A histidine is the only aromatic residue in this binding site on a transposase family protein from Solibacillus. It lies among strands rich in leucine, isoleucine and valine, bordered by loops that carry both nonpolar and charged side chains.

Target sequence: MNYILSELDMELDLEIIHHELTPTEVNLFIESMTVTATCPKCLQISHRKHGQSLRKIRDIPISKKDVYLYIRLNKWYCTNPSCPCKYFTESTRIAPAYQRSTLRATHFYKKAGL

Starting design, a 67-residue minibinder: ESFEERIKERPITLEEARENGLRPIRSARHGDIEIIYYIDRNGRRYLFLYDHENGLLYFVLYLSPNQ

Here is the predicted structure of the unmutated complex.
Amino acid sequence: MNYILSELDMELDLEIIHHELTPTEVNLFIESMTVTATCPKCLQISHRKHGQSLRKIRDIPISKKDVYLYIRLNKWYCTNPSCPCKYFTESTRIAPAYQRSTLRATHFYKKAGL
Amino acid sequence: ESFEERIKERPITLEEARENGLRPIRSARHGDIEIIYYIDRNGRRYLFLYDHENGLLYFVLYLSPNQ
Repeated sequence: MNYILSELDMELDLEIIHHELTPTEVNLFIESMTVTATCPKCLQISHRKHGQSLRKIRDIPISKKDVYLYIRLNKWYCTNPSCPCKYFTESTRIAPAYQRSTLRATHFYKKAGL
Repeated sequence: ESFEERIKERPITLEEARENGLRPIRSARHGDIEIIYYIDRNGRRYLFLYDHENGLLYFVLYLSPNQ
């Protein structure tokens, strides 16, 4: 089973825990409610949480306000003893790993010459 | 292009949301921006931001069924 098939019928279980609107920003505070995750290296399912990480993700602007998503993602132990990966952070389709913007925000700002 | 792909690429109208089976379940308005929670016929939950100045809905993310 590859990683793509594991996502056919679902995204991460995300909940809005708080929101804040200022004259210039829309800030959404989001937490992952997942109870399992699939190791990206060996594709085995983990039930053992390691911790959490916070991602600040820029999305496309709305009504000339900047939009930021503050997402708390779970970190998991890989429980497969044959896997070289010891732990991993769950991923989201909104913003691939190592990025600070959603895919659509990256595309939007590239078109605008920003 | 499926509805799911379309909303990730561009904003939609309130009519488009309704025509695709989305029903609003909760909202919070802050000036010209309204945060709207939608549910579809399969129980999938969506978060949109509605811009009252241009009448467009911007998809943000899917939400937990427990929200």

All structures described here are computational predictions, and each outcome is calculated from the modelled interface rather than measured.

The starting binder meets the target mainly through four strands and its C-terminal tail. Binder I33, L49, D51 and Y58 gather around target I62, while binder Y37, L47 and L63 surround target I16. Binder H30 and I35 touch the histidine, target H19, and the tail runs alongside target residues 13 to 16. Each mutant is made from, and compared with, the best design so far, called the incumbent.

S64→D, in the binder's tail, is predicted to impair binding. The serine lies against target D13 and E15 and forms a backbone hydrogen bond with target L14. With aspartate, the binder cannot be placed reliably on the target. A larger side chain may fit poorly here, and its negative charge probably adds repulsion from the acidic neighbours. The starting design remains the incumbent.

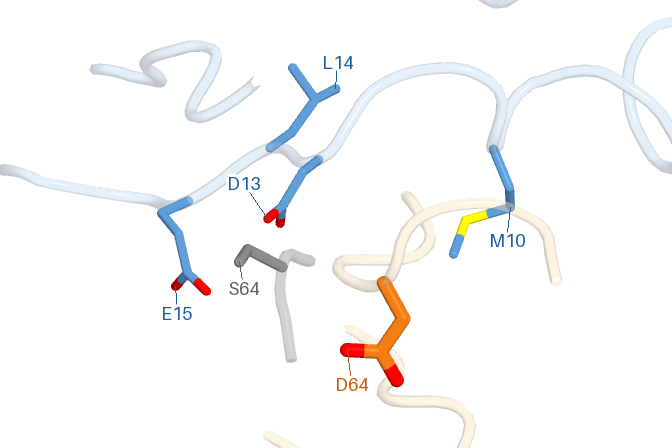
S64→D beside target M10, D13, L14 and E15, with the old side chain in gray, the new one in orange and target residues in blue. The close-ups each come from a single predicted structure, whose polar contacts are dashed; the text counts only contacts that most of the models share.

A28→Y, on the first strand, comes out ahead in the prediction. Alanine only grazes target H19, whereas tyrosine rests against it. The aromatic ring plausibly covers histidine surface that a methyl group cannot reach. This mutant becomes the incumbent.

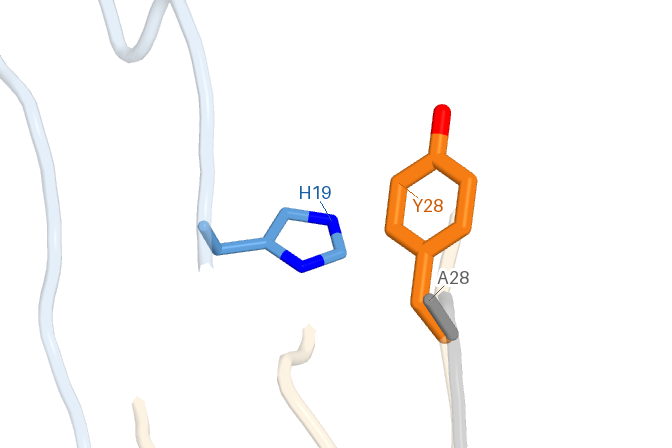
A28→Y shown with target H19.

With L61→K, on the fourth strand, computed binding goes down sharply. The leucine contacts target I30. The lysine mutant binds in a different orientation, forming salt bridges with target E20 and E25. A charge is probably unwelcome at the original nonpolar contact, and the new ion pairs do not make up the loss. Leucine stays.

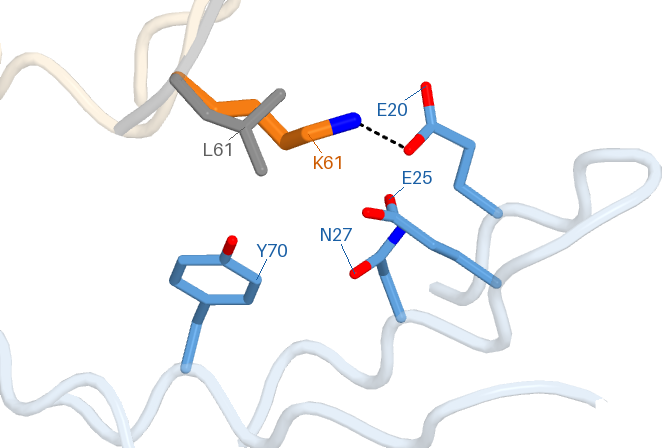
L61→K with target E20, E25, N27 and Y70, the old binder superimposed on the new pose.

F59→S, also on the fourth strand, is predicted to be very harmful and is dropped. The backbone hydrogen bond to target R104 survives, but the binder shifts. Its I33, L63 and S64 lose target L21, I16 and D13, respectively, while new contacts include a salt bridge from binder R45 to target E15. The phenyl ring may help to hold the strand in position, even though the listed bond uses only its backbone.

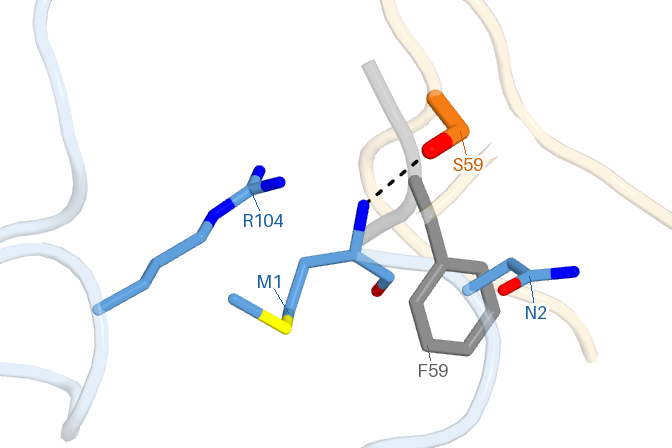
F59→S near target M1, N2 and R104.

The tail mutant P65→I comes out far behind in the prediction. Proline only brushes target D13, and isoleucine has no consistent partner. Nearby, binder L63 loses target I16 and binder S64 loses target E15, which suggests that the rigid proline shapes the tail for its neighbours. Proline is retained.

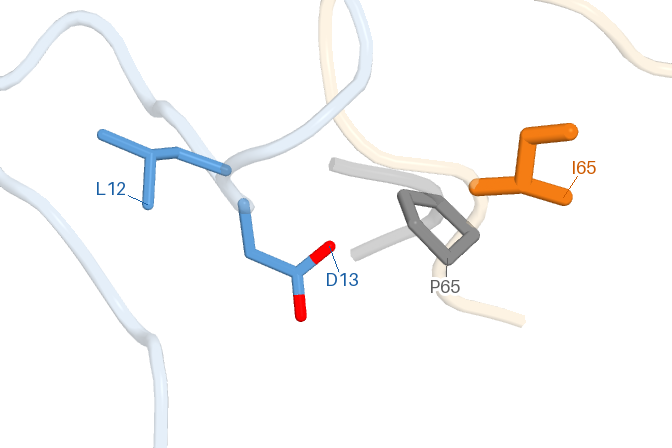
P65→I alongside target L12 and D13.

Y37→F, on the second strand, lowers computed binding and is not kept. In the incumbent the tyrosine touches target I16 only lightly. Phenylalanine makes fuller contact, and binder R45 gains a salt bridge with target E15. These apparent gains do not explain why removing the hydroxyl is costly.

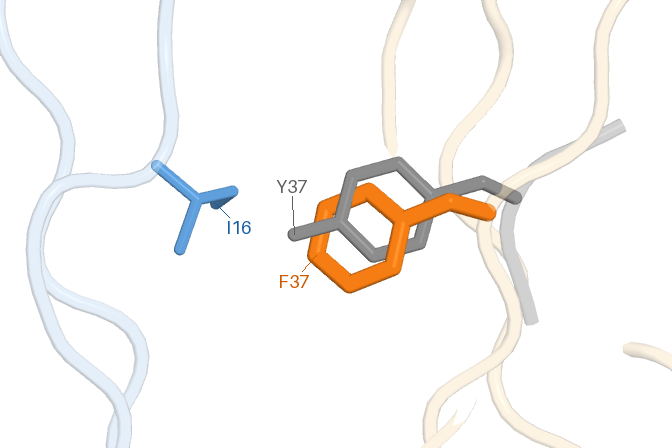
Y37→F next to target I16.

R10→K, in a binder loop, is predicted to be harmless. Neither residue makes a lasting contact with the target, and the positive charge is preserved. With no advantage to the change, the incumbent keeps arginine.

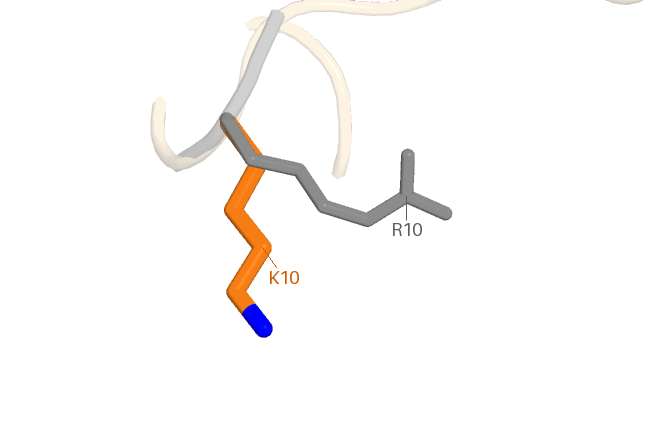
R10→K, with no target residue close enough to be drawn.

L49→V, on the third strand, leaves computed binding about the same. Both side chains lie against target I62, so a shorter nonpolar residue appears sufficient for this contact. The change is not carried forward.

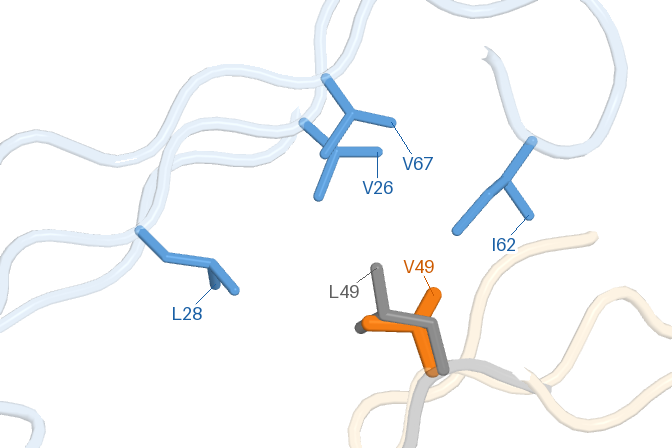
L49→V among target V26, L28, I62 and V67.

D32→N, in the loop between the first two strands, is predicted to be harmful. Both residues just skim target S63, but the mutant loses the contact between binder S64 and target E15. The local contacts offer no clear reason why removing the charge matters. Aspartate stays.

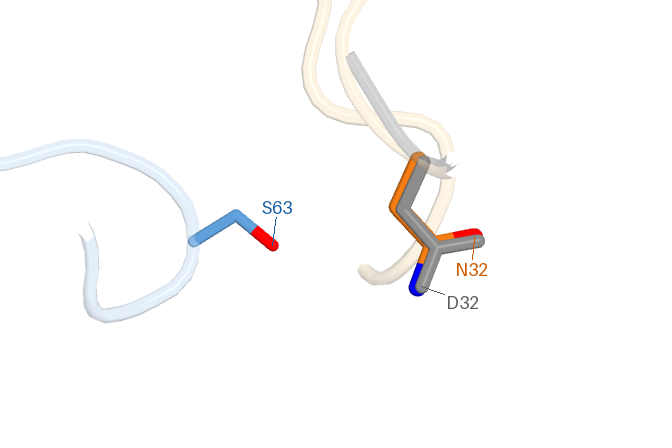
D32→N beside target S63.

S64→V is predicted to impair binding severely. The serine's contacts with target D13, L14 and E15 give way to a complex with no dependable arrangement. Valine is uncharged, so repulsion cannot be the whole explanation at this tail position. Its branched side chain may crowd the closely paired backbones, and the change is rejected.

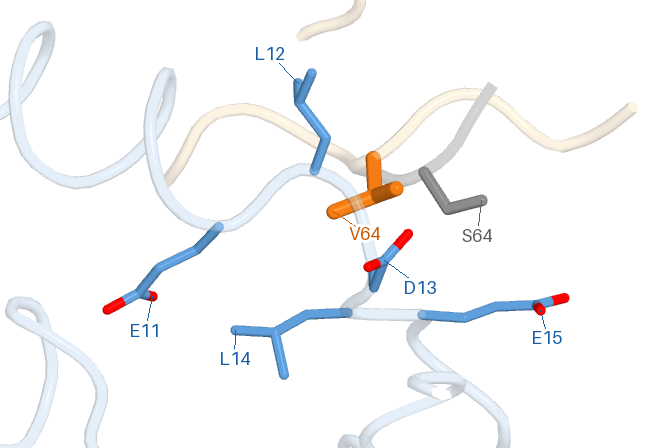
S64→V along target E11, L12, D13, L14 and E15.

With R44→K, on the third strand, computed binding goes up. Neither side chain engages the target steadily, and the one difference elsewhere is that binder I33 loses target L21, so the contacts do not account for the gain. The new incumbent carries A28→Y/R44→K.

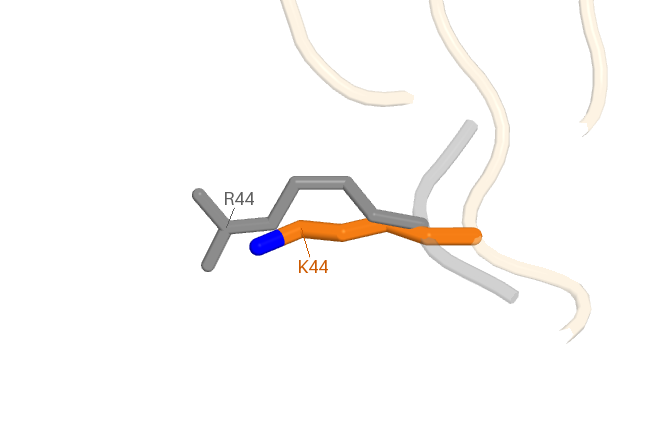
R44→K, with no target residue near enough to appear.

D51→L, on the third strand, falls far behind in the prediction and is discarded. The aspartate sits against target I62 and S63 and hydrogen-bonds to the backbone of S63. Leucine's side chain cannot make that bond, and the mutant's placement becomes uncertain. This target loop seems to need a suitably shaped polar partner beside its isoleucine.

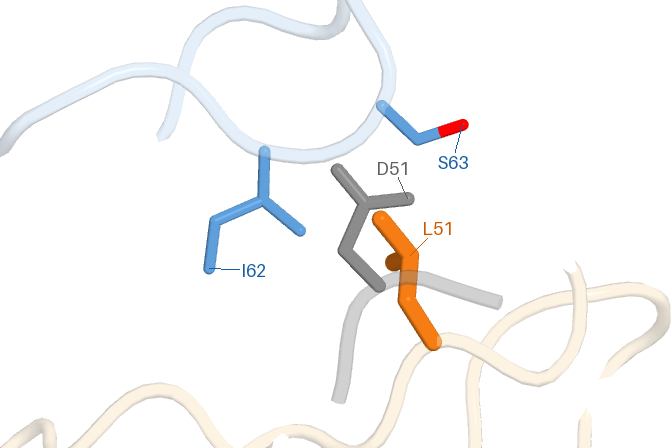
D51→L facing target I62 and S63.

L63→E, in the tail, is predicted to be strongly harmful. A nonpolar contact with target I16 is replaced by a carboxylate close to target E15. Binder S64 and Q67 both lose E15, consistent with repulsion displacing the tail. Elsewhere, binder K8 loses target R93 and binder V60 gains target L28. The incumbent stands.

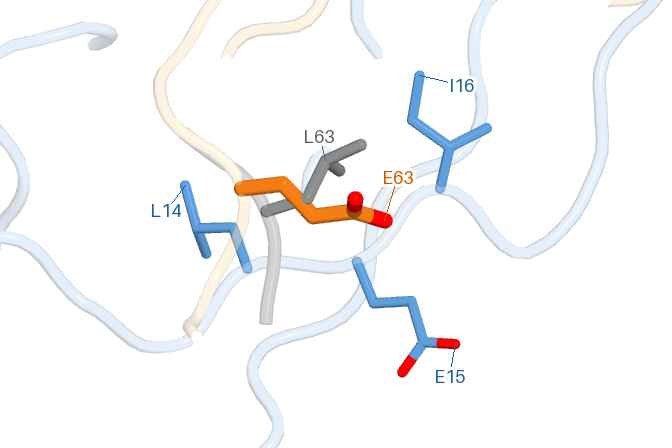
L63→E with target L14, E15 and I16.

Y58→P, on the fourth strand, sends computed binding steeply down. Tyrosine spans target I60 and I62, whereas proline reaches only I62. The binder shifts and, despite some new contacts, its I33 loses target V26 and S63 and its K8 loses target R93. Proline lacks both the broad ring and a backbone NH, so it probably distorts the strand as well as covering less surface. Tyrosine is kept.

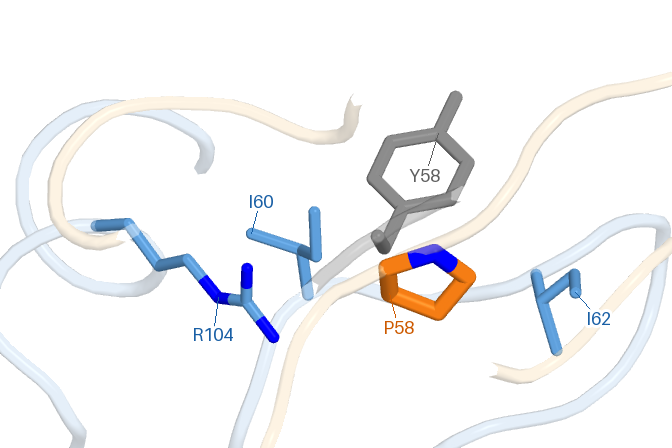
Y58→P near target I60, I62 and R104.

L61→H is predicted to weaken binding greatly. Leucine on the fourth strand meets target I30, but the histidine mutant finds no convincing fit on the target. Together with the lysine result, this suggests that the position needs a nonpolar side chain, and leucine again stays.

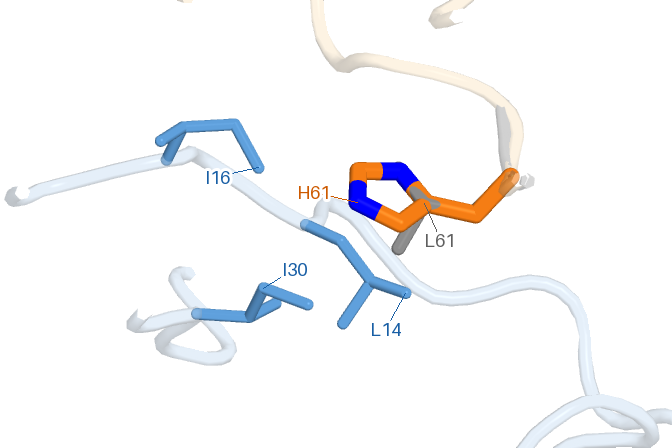
L61→H with target L14, I16 and I30, the mutant superimposed on the earlier design's pose.

The third-strand mutant L47→R comes out far behind in the prediction. Leucine belongs to the nonpolar group around target I16, and with arginine no reliable complex emerges. Burying a long, charged side chain against that isoleucine is probably too costly. The change is dropped.

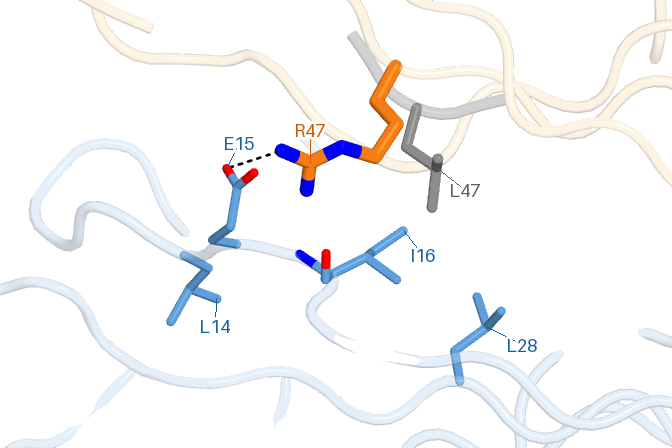
L47→R beside target L14, E15, I16 and L28.

S64→H causes a large drop in computed binding and is not adopted. Histidine keeps the backbone bond to target L14 and the contact with D13, but trades target E15 for M33. Binder I33 and Y62 gain target L21 and E11, respectively, while binder K8 loses target R93. Acidic, branched and aromatic replacements all fare worse than serine, which points to its small size as the likely advantage.

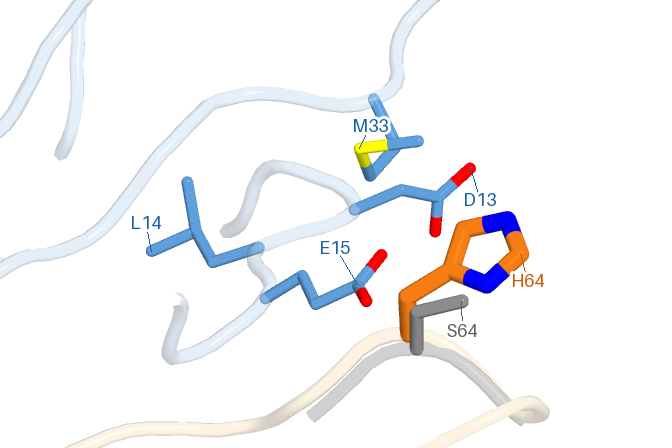
S64→H with target D13, L14, E15 and M33.

I33→V, on the second strand, is predicted to improve binding. Valine keeps the contacts with target V26, I62 and K65 and gives up S63. Binder E53 now reaches that serine, and binder H30 meets target P23. Removing one carbon may let the neighbouring residues settle closer while preserving the nonpolar contact. The change joins the incumbent.

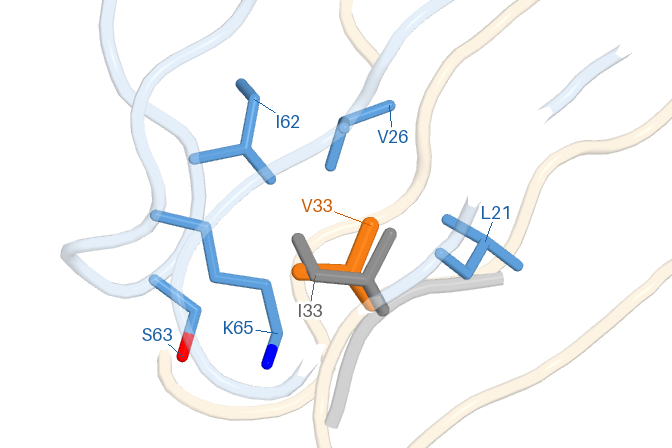
I33→V among target L21, V26, I62, S63 and K65.

D51→E is predicted to be very harmful. Glutamate retains the contacts with target I62 and S63, including the hydrogen bond, and binder D32 also bonds to S63. However, binder H30, V33 and I35 lose target P23, I62 and L28, respectively, and binder K8 lies near the like charge of target R93. The longer side chain may keep its bond at the expense of the surrounding fit. Aspartate is retained.

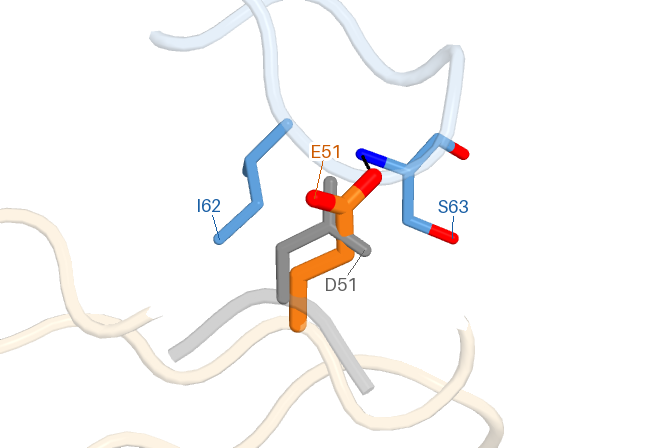
D51→E next to target I62 and S63.

The best design overall is A28→Y/R44→K/I33→V. It comes out far ahead of the starting design in the prediction, and its interface is modelled with confidence.

Final sequence: ESFEERIKERPITLEEARENGLRPIRSYRHGDVEIIYYIDRNGKRYLFLYDHENGLLYFVLYLSPNQ

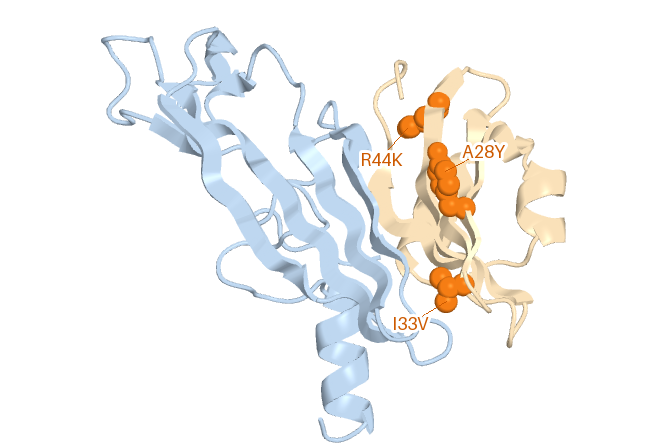
The whole final complex, with the target in pale blue, the binder in pale orange and the side chains that differ from the start as orange spheres.

The predictions favor a binder that lays a largely nonpolar sheet over the target's aliphatic residues. Binder L47 and L63 cover target I16, with tyrosine preferred to phenylalanine at binder position 37, and binder L61 meets target I30 and I94. Around target I62, the favored binder residues are tyrosine at 58, leucine or valine at 49, and valine rather than isoleucine at 33. Target H19 is better served by tyrosine than by alanine at binder position 28.

At the polar contacts, the predictions favor short side chains. Binder D51 bonds to the backbone of target S63, and neither leucine nor glutamate can stand in for it. Binder S64 fits beside target D13 and E15 while pairing with the backbone of target L14. Binder F59 and P65 are also favored, probably for the shape they give the strand and tail, as are D32 and K44, for reasons the contacts leave open. The changes to avoid, on this computed evidence, are charged or polar residues in place of the leucines at 47, 61 and 63, added negative charge near target D13 and E15, extra bulk at 64, and proline within the fourth strand.